# Fitting an antibody to a charged helical surface

A surface crowded with charged side chains poses a chemical problem: a binder must displace their water and offer suitable partners in return. The target here, a transcriptional regulator from Liquorilactobacillus hordei (possibly a single domain of it), presented such a site, mostly on helices, to an antibody Fv.

Target sequence: MKKSTVRKVEDILRDYPKIDRYIEKLEQKARYAAETTTITIDENKALNAFKKQRDVIDDCLNECSKDTEKIIKELYFKRYPQFTLNGIVENHIVSVGHNKAYQLRNNFIEDVAKGMGLYDL

Starting Fv: VH: EVKLLESGPGLVAPSESLSITCTISGFPRTSYILSWIRQPPGKGLEWLGVITSGGRKDFNSLFKSRLSITRDNSKSQVFLEMDSLQTDDTAMYYCAKERVGQGIQYWGQGTSVTVSS VL: EIVMTQSPKFMSTSIGDRVNITCKATQNINDELTWYQQKPGQSPQALIFLADNRRTGVPARFTGSGSGTDFTLTINNVKSEDLADYFCLQTDDDPLTFGSGTKLEIK

Computed backbone of the complex, before any changes:
């Protein structure tokens, strides 16, 4: 998978902890615009994109192992990440070794890319 | 919007079993991470355990020997069972929906369970 | 398991005052702390998630701060409708654990 696709998925994952707030802000604007008959095509596209991002990540997290969830949370969802992937393994946050940990993270990123229609390999 | 509704027996005799159903609505989404939490009268909250729609579970070790958490995704329902109830199991019982990295965002209204002879 | 120590247990205050409620964790939980309000006879409602992010619809007079092990909920300009129990929850690691709660009374 291309590095640019990986970076895009990683940025999507970093937005996930606040995704409901982004969606609520746009929905409030859409309700207000319905009263004034104005919502831009770009704002509607952004709302739909955030909803898809949330839904895809929810589904991937729901299907993954606990170790995968812990890895993704530590690397992408925490504001002040304390561990690299190696650190996650060495501090026994997960029950798997280094090679499996890389596989779990990479597979999760790939699953999100597929769900988002971004998969390029 | 996501809604959670607990349904339980209300009154249970000591040494009997408790069964509570949580019904999840707000379709079309069936993905969830759902915790069971209880609140004894006038006391703090106790986390009992969690189940995901994918079937992954974990339990509070204080209750693990007496608890079973199961689900039926076709009905959007999650079930809590607790064995060998005593009077100190009297509490308000909640199901609550989590989102990873965001904590528990949605709580049911709760169902009251009284354990009394 | 991560123990959450909450203080004070009880606070009596006047309308317009500033109130601080603290939670301390026995280990670093990053920002994985949620503050809840529970009014009498109601289920808990989230106020602040990820330590300092206000839920939609929560008044701006509620603020959260802290990271790591020490966290504070601040209520500015207390109003009569703020009569409630307040508590924190850590979600960094299972078992999920709650602070013991703070009962806020309005004089």
């Amino acid at each position: 998978m291309k590095k640019s696709t990986v970076r895009k998925v990683e940025d999507i994952l970093r937005d996930y902890p606040k995704i409901d707030r982004y969606i609520e802000k746009l929905e409030q604007k859409a309700r207000y615009a319905a009263e004034t008959t104005t919502i831009t095509i770009d704002e509607n596209k952004a709302l739909n994109a955030f909803k898809k991002q949330r839904d895809v990540i929810d589904d991937c997290l729901n299907e993954c192992s606990k170790d995968t969830e812990k890895i993704i949370k530590e690397l992408y969802f925490k504001r002040y990440p304390q561990f690299t992937l190696n650190g996650i393994v060495e501090n026994h946050i997960v029950s798997v070794g280094h090679n499996k940990a890389y596989q779990l993270r990479n597979n999760f990123i790939e699953d999100v890319a597929k769900g988002m229609g971004l998969y390029d390999l | 919007e996501v809604k959670l509704l607990e349904s339980g027996p209300g009154l249970v005799a000591p040494s009997e079993s408790l069964s509570i159903t949580c019904t999840i609505s707000g379709f079309p989404r069936t993905s969830y991470i759902l915790s069971w939490i209880r609140q004894p009268p006038g006391k703090g909250l106790e986390w009992l355990g969690v189940i995901t729609s994918g079937g992954r579970k974990d339990f509070n070790s204080l209750f693990k020997s007496r608890l079973s958490i199961t689900r039926d995704n076709s009905k959007s329902q999650v079930f809590l069972e607790m064995d060998s109830l005593q009077t100190d199991d009297t509490a308000m019982y909640y199901c609550a929906k989590e989102r990873v990295g965001q904590g528990i965002q949605y709580w049911g209204q709760g169902t009251s369970v009284t354990v009394s002879s | 398991e991560i123990v959450m120590t909450q203080s004070p247990k009880f606070m009596s205050t006047s309308i317009g005052d500033r109130v601080n409620i603290t939670c301390k964790a026995t280990q670093n939980i990053n920002d994985e702390l949620t503050w809840y309000q529970q009014k009498p006879g109601q289920s808990p409602q989230a106020l602040i998630f990820l330590a300092d992010n206000r839920r939609t619809g929560v008044p701006a007079r509620f603020t959260g701060s802290g990271s790591g092990t020490d966290f504070t909920l601040t209520i500015n300009n207390v109003k009569s409708e703020d009569l409630a129990d307040y508590f924190c929850l850590q979600t960094d690691d299972d078992p999920l654990t709650f602070g013991s709660g703070t009962k806020l009374e309005i004089k």

Nothing was measured; every structure and outcome below came from computational prediction. Numbering is sequential along each chain. Antibody residues are marked VH or VL, and unmarked residues belong to the target. Each design was built on, and compared with, the best so far, called the baseline.

## 1. VH V100L and VL N30D

VH Val100, in CDR-H3, packed against Leu61, Glu69, Lys73 and Phe77. VL Asn30, in CDR-L1, lay against Lys78 and Tyr80 and hydrogen-bonded to the Tyr80 backbone. The variant showed far poorer predicted binding. No reliable pose emerged. Leucine may have crowded a snug site, but the two replacements could not be judged separately.

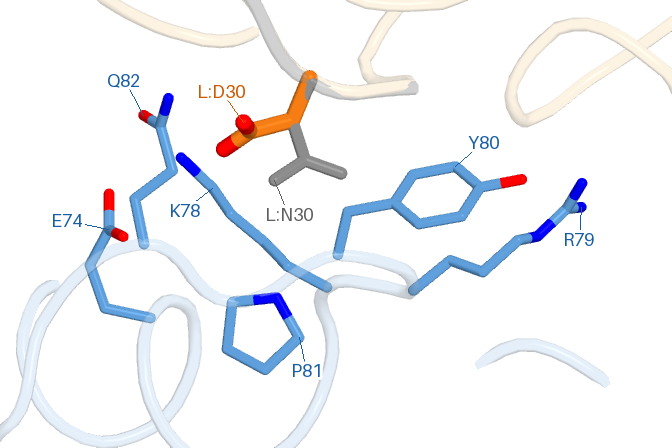
VL N30D overlaid on the earlier pose near Lys78, Arg79 and Tyr80, with the old side chain gray, the new one orange and target residues blue. Here and below, any dashes link polar atoms that lie close in one sampled model; some don't hold up in repeat predictions, and the text doesn't count them.

## 2. VH G101N

VH Gly101, in CDR-H3, only grazed Pro17. With asparagine in place, predicted binding was stronger than for the baseline. The new side chain packed against Phe77 and hydrogen-bonded to its backbone, probably supplying an anchor that glycine could not, although VH Gln102 lost its bond to the Tyr16 backbone. This design became the baseline.

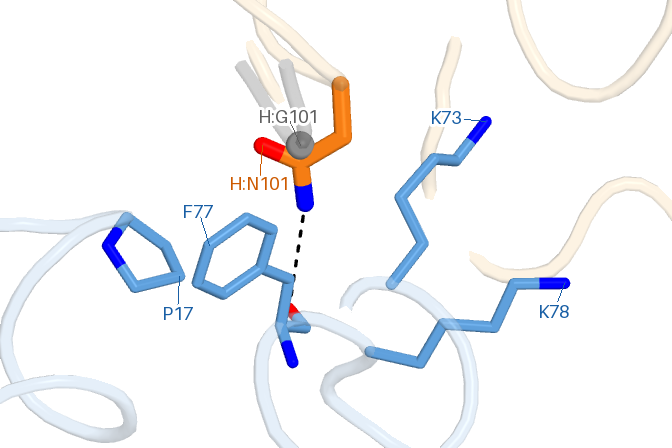
VH G101N with Pro17, Lys73, Phe77 and Lys78.

## 3. VH L34V and VL N30D

VH Leu34, in CDR-H1, had no lasting target contact, while VL Asn30 sat against Lys78 and Tyr80. The variant was predicted to associate more readily than the baseline. VH Val34 also stayed clear of the target, but VL Asp30 packed against Lys78 and Arg79 and hydrogen-bonded to the backbones of Arg79 and Tyr80.

An acid plausibly suited this basic loop, though neither replacement could take sole credit. Its presence here also cast suspicion on VH V100L in design 1. Both replacements were carried forward into the new baseline.

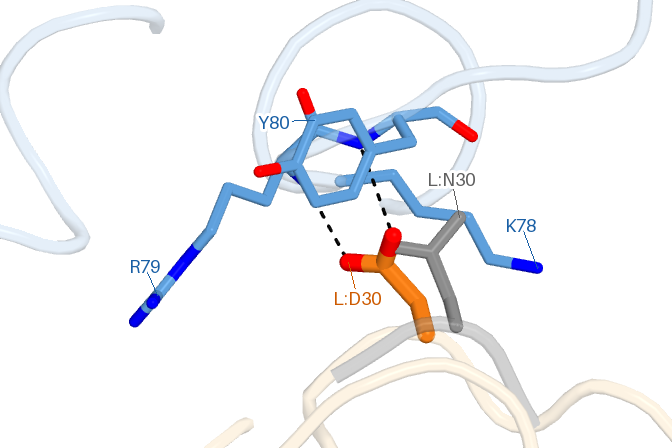
VL N30D with Lys78, Arg79 and Tyr80.

## 4. VH R99S and VL D30S

VH Arg99, in CDR-H3, formed salt bridges with Asp20 and Asp58 and packed against Arg54 despite their like charges. VL Asp30 held the loop around Arg79. Predicted affinity fell far below the baseline. Neither serine kept a steady contact and the pose shifted, probably because two charged anchors had gone at once.

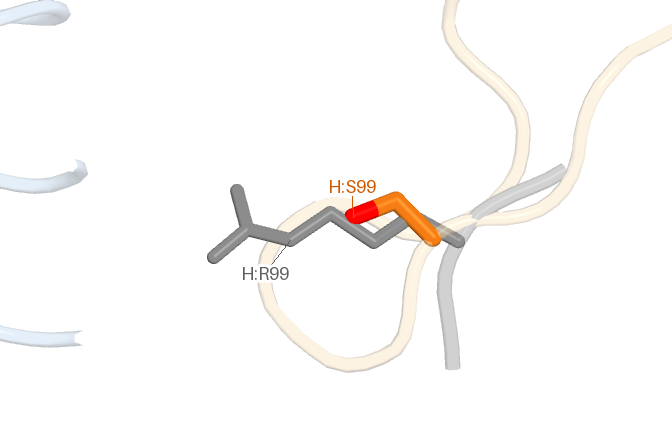
VH R99S, with the old binder overlaid on the new pose.

## 5. VH S31L and VL N53D

VH Ser31, in CDR-H1, hydrogen-bonded to Asp59 and Asn62, and VL Asn53, in CDR-L2, to Arg21. The variant showed poorer predicted binding. VL Asp53 formed a salt bridge with Arg21, but VH Leu31 found no stable partner. Losing hydrogen bonds on a polar patch may have outweighed the new charge pair.

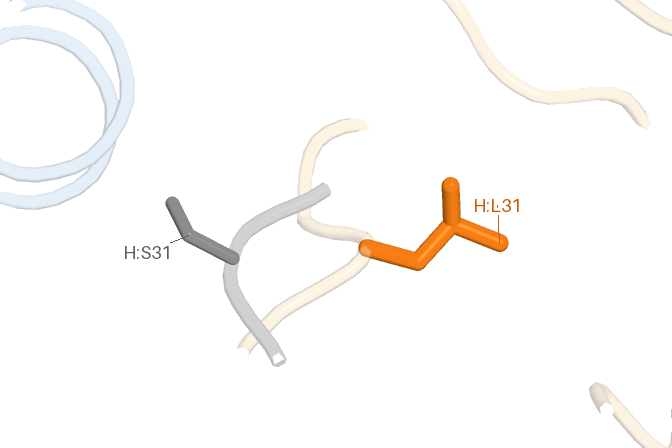
VH S31L, with the old binder overlaid on the new pose.

## 6. VL D93M

VL Asp93, in CDR-L3, formed a salt bridge with Lys70. With methionine in place, predicted binding was about the same as for the baseline, which was retained. Methionine made no lasting contact, so the bridge seemed dispensable, as charge pairs exposed to water often are.

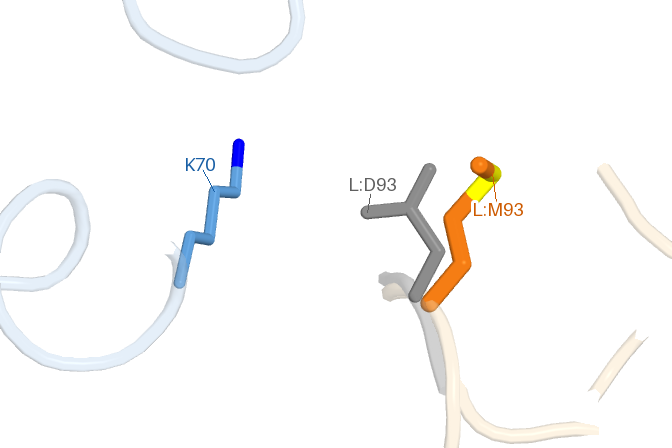
VL D93M with Lys70.

## 7. VH R99Y and VL D92E

VH Arg99 bridged Asp20 and Asp58, while VL Asp92, in CDR-L3, paired with Lys78. The variant was predicted to associate far less readily than the baseline. The complex could not be placed with confidence. Glutamate preserved its charge and tyrosine did not, making VH position 99 the likelier cause.

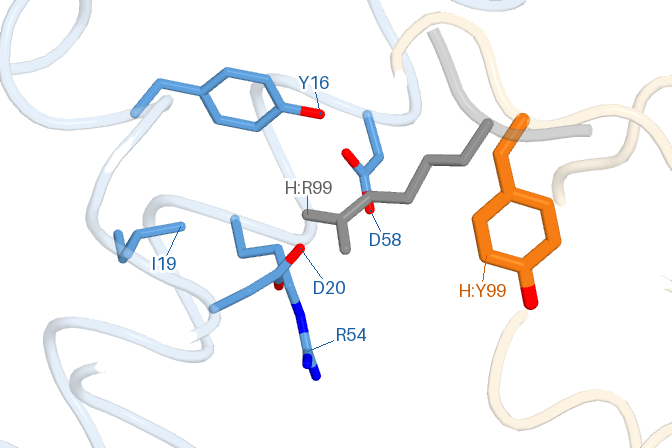
VH R99Y with Tyr16, Asp20, Arg54 and Asp58.

## 8. VH Q102M and VL N53S

VH Gln102, in CDR-H3, hydrogen-bonded to Asp20, and VL Asn53 both bonded to and packed against Arg21. Predicted affinity stayed near the baseline, and neither replacement was kept. VH Met102 packed against Tyr16 and Pro17, while VL Ser53 only brushed Arg21. Either nonpolar packing offset the lost bonds, or those bonds had contributed little.

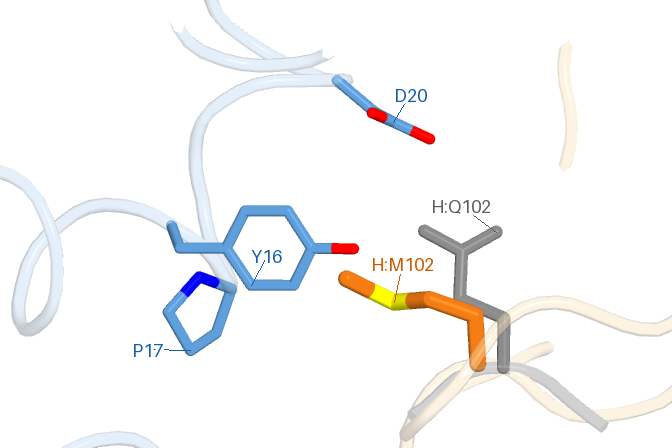
VH Q102M with Tyr16, Pro17 and Asp20.

## 9. VH T52I and VL D52E

VH Thr52, in CDR-H2, hydrogen-bonded to the Asn62 backbone, and VL Asp52, in CDR-L2, formed a salt bridge with Arg79. The variant showed far poorer predicted binding. Its pose was uncertain. Isoleucine lacks threonine's hydroxyl and glutamate holds its charge farther out, so either could have upset the fit.

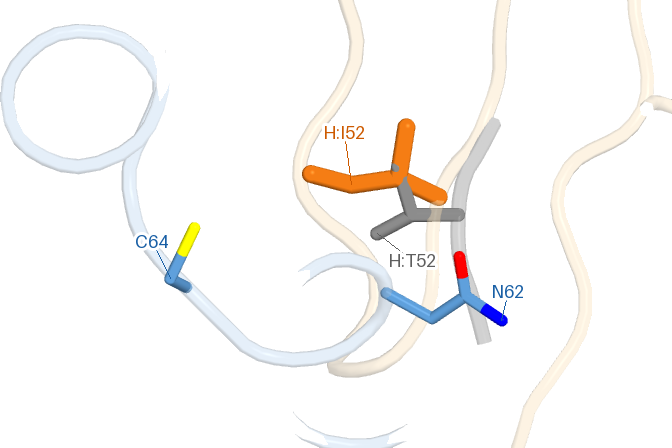
VH T52I overlaid on the earlier pose near Asn62 and Cys64.

## 10. VH Y32L and VH R99K

VH Tyr32, in CDR-H1, made only glancing contact with Asn62, while VH Arg99 paired with Asp20 and Asp58. With both replacements in place, predicted binding was weaker than for the baseline. VH Leu32 remained marginal. VH Lys99 kept both salt bridges but packed against Tyr16 instead of Arg54 and Asp58, and VH Ser31 lost both hydrogen bonds.

Keeping the charge may explain why the loss was smaller than with serine or tyrosine. It could have come from losing arginine's flat guanidinium group or from disturbing CDR-H1.

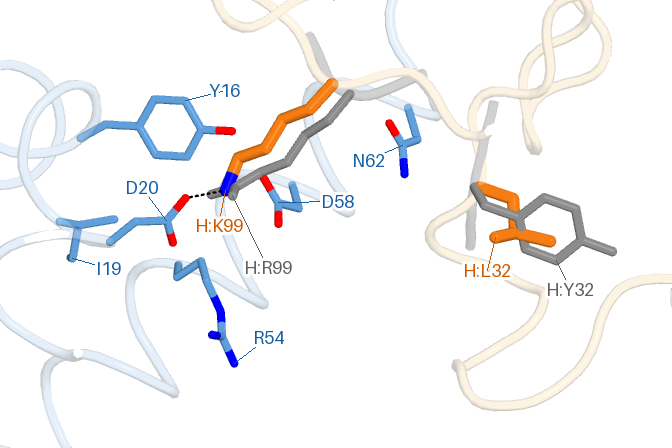
VH R99K and VH Y32L with Tyr16, Asp20, Arg54, Asp58 and Asn62.

## 11. VH S53A and VL D52L

VH Ser53, in CDR-H2, hydrogen-bonded to Glu63, and VL Asp52 paired with Arg79. The variant was predicted to associate far less readily than the baseline. No dependable pose was found. Both replacements removed the polar partner of a charged target residue, and either loss could have mattered.

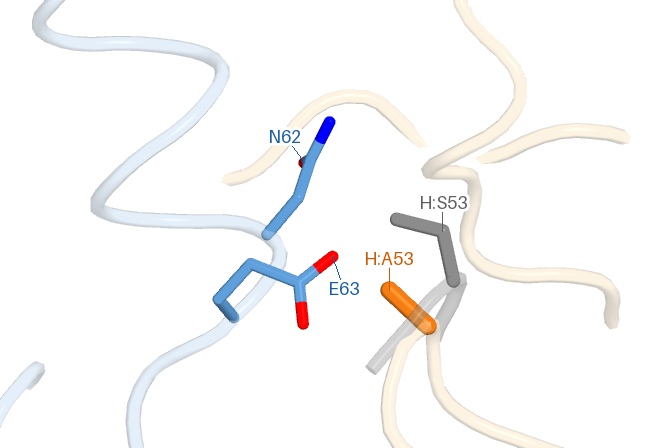
VH S53A with Asn62 and Glu63.

## 12. VH R56Y

VH Arg56, in CDR-H2, formed a salt bridge with Glu69, hydrogen-bonded to the Cys64 backbone and packed against Ser65 and the like-charged Lys66. Predicted affinity dropped steeply from the baseline. Tyrosine held no steady contact, and VH Thr52 lost its bond to Asn62. Arginine's reach, charge and hydrogen-bond donors apparently outweighed any repulsion from Lys66.

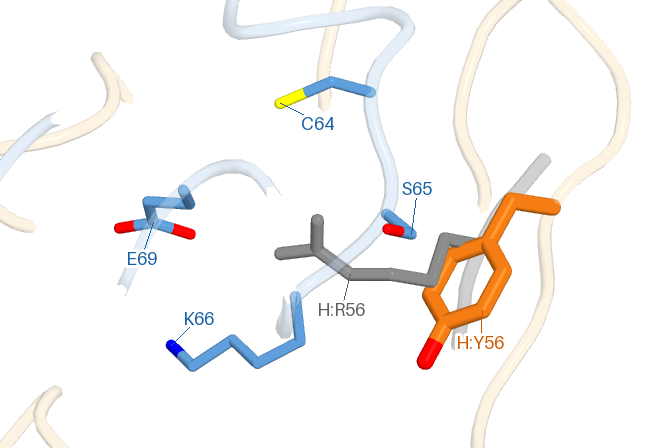
VH R56Y with Cys64, Ser65, Lys66 and Glu69.

## 13. VH S31K

VH Ser31 hydrogen-bonded to Asp59 and Asn62. The lysine variant showed essentially unchanged predicted binding and was not kept. VH Lys31 packed against Asp59 and formed a salt bridge with Glu63, but VH Ser53 lost its own bond to Glu63. One polar network seemed to have been traded for another of similar worth.

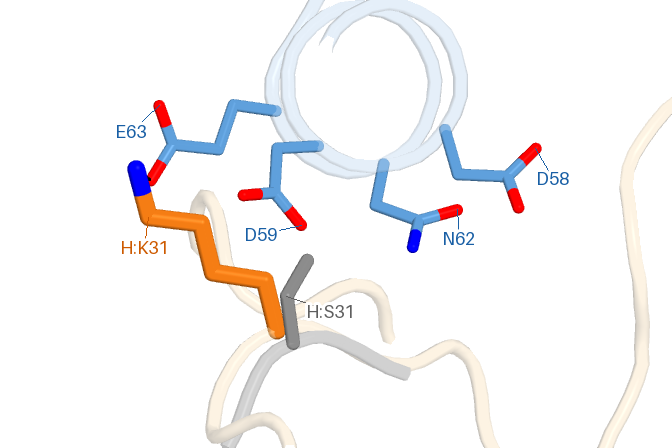
VH S31K with Asp58, Asp59, Asn62 and Glu63.

## 14. VH V100F and VL D52Q

In the baseline, VH Val100 packed against Leu61 and Glu69, and VL Asp52 paired with Arg79. With both replacements in place, predicted binding was much weaker. The model gave no trustworthy pose. Phenylalanine may have been too bulky, as suspected for leucine, while glutamine removed the charge facing Arg79; their effects could not be separated.

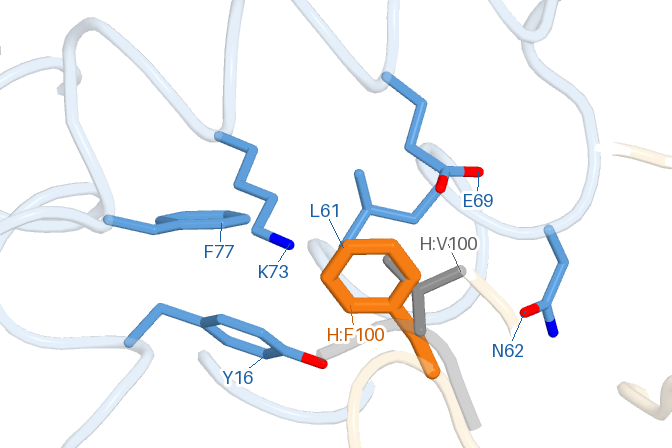
VH V100F with Leu61, Glu69, Lys73 and Phe77.

## 15. VL L50E

VL Leu50, in CDR-L2, packed against Pro17 and hydrogen-bonded through its backbone to Arg79. The variant was predicted to associate far less readily than the baseline. Glutamate lost both contacts and merely grazed Lys73. Despite the basic residues nearby, this spot apparently called for a nonpolar side chain against the proline ring.

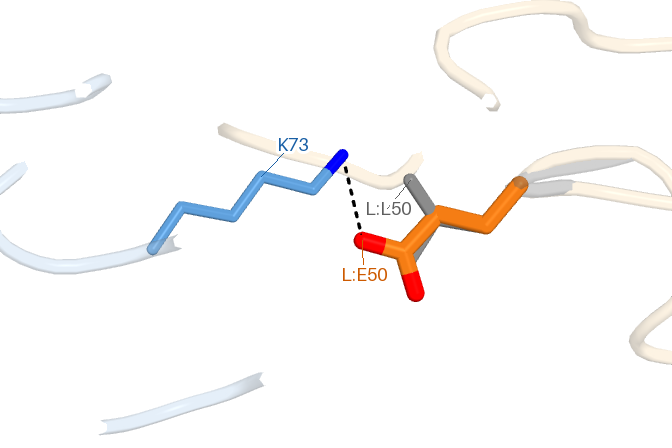
VL L50E near Lys73, with the old binder overlaid on the new pose.

## 16. VL F49N

VL Phe49, a framework residue, just reached Asp20. Predicted affinity showed little departure from the baseline, which stayed in place. Asparagine made no lasting contact, and scattered gains and losses elsewhere appeared to cancel, suggesting that the ring had added little.

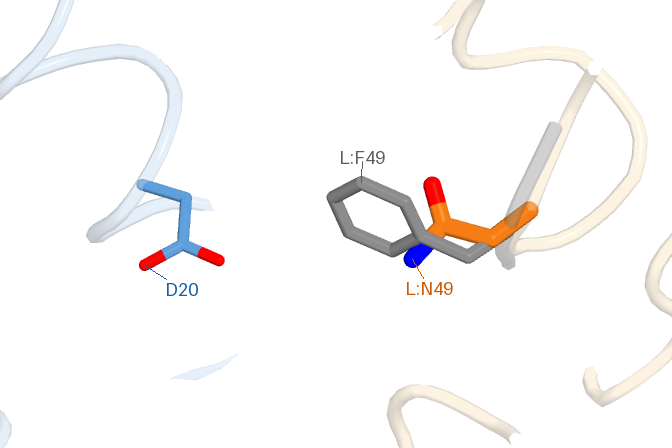
VL F49N with Asp20.

## 17. VH S31N and VL D30A

VH Ser31 bonded to Asp59 and Asn62, and VL Asp30 to the Arg79 and Tyr80 backbones. The variant showed poorer predicted binding. VH Asn31 kept the bond to Asp59 and reached Asn62 through its backbone, whereas VL Ala30 retained only packing against Lys78. The lost VL hydrogen bonds were the likelier cause, though this was not isolated.

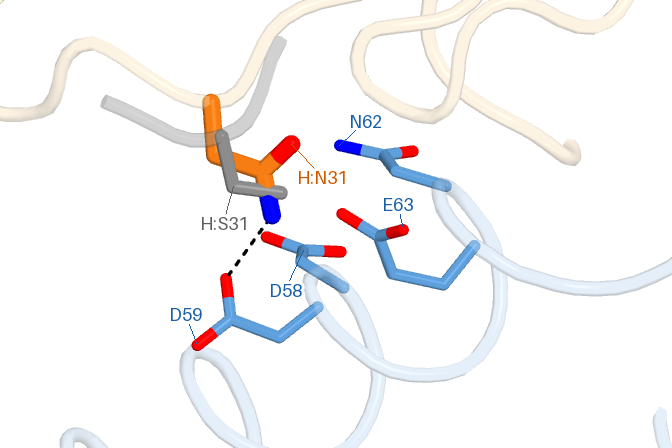
VH S31N with Asp58, Asp59, Asn62 and Glu63.

## What the target wanted

Design 3 was the best overall, carrying VH L34V, VH G101N and VL N30D. It was predicted to bind far better than the starting Fv, with a confidently modelled interface.

Final Fv: VH: EVKLLESGPGLVAPSESLSITCTISGFPRTSYIVSWIRQPPGKGLEWLGVITSGGRKDFNSLFKSRLSITRDNSKSQVFLEMDSLQTDDTAMYYCAKERVNQGIQYWGQGTSVTVSS VL: EIVMTQSPKFMSTSIGDRVNITCKATQNIDDELTWYQQKPGQSPQALIFLADNRRTGVPARFTGSGSGTDFTLTINNVKSEDLADYFCLQTDDDPLTFGSGTKLEIK

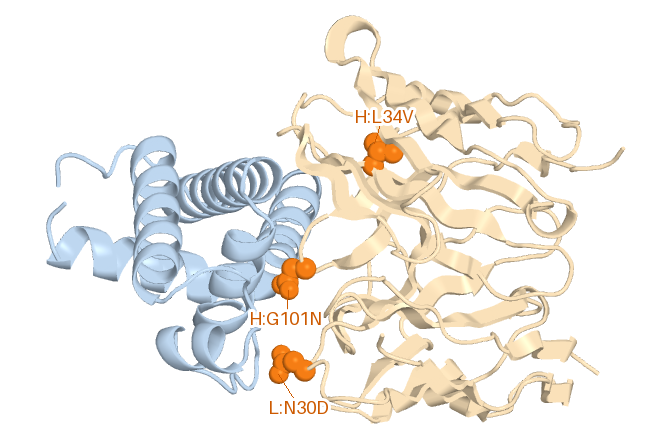
The final complex, with the target pale blue, the binder pale orange and side chains that differ from the start as orange spheres.

The predictions favored arginine at VH 56 facing Glu69, leucine at VL 50 against Pro17, and asparagine over glycine at VH 101 beside Phe77. Each was supported by a single replacement.

Paired replacements suggested, less firmly, arginine at VH 99 between Asp20 and Asp58, compact valine at VH 100, and aspartates at VL 30 and VL 52 around Arg79. They also pointed to hydroxyl groups at VH 52 and VH 53 near Asn62 and Glu63. VH 31 accepted serine or lysine, and VL 49, VL 53, VL 93 and VH 102 tolerated the changes tried in designs 6, 8 and 16.

The predictions argued against removing the arginine anchors, placing an acid at VL 50 and, more tentatively, enlarging VH 100 or altering VL Asp52. They favored charges with well-placed partners and hydrogen bonds to the target's backbone, while an extra salt bridge alone was no guarantee of a gain.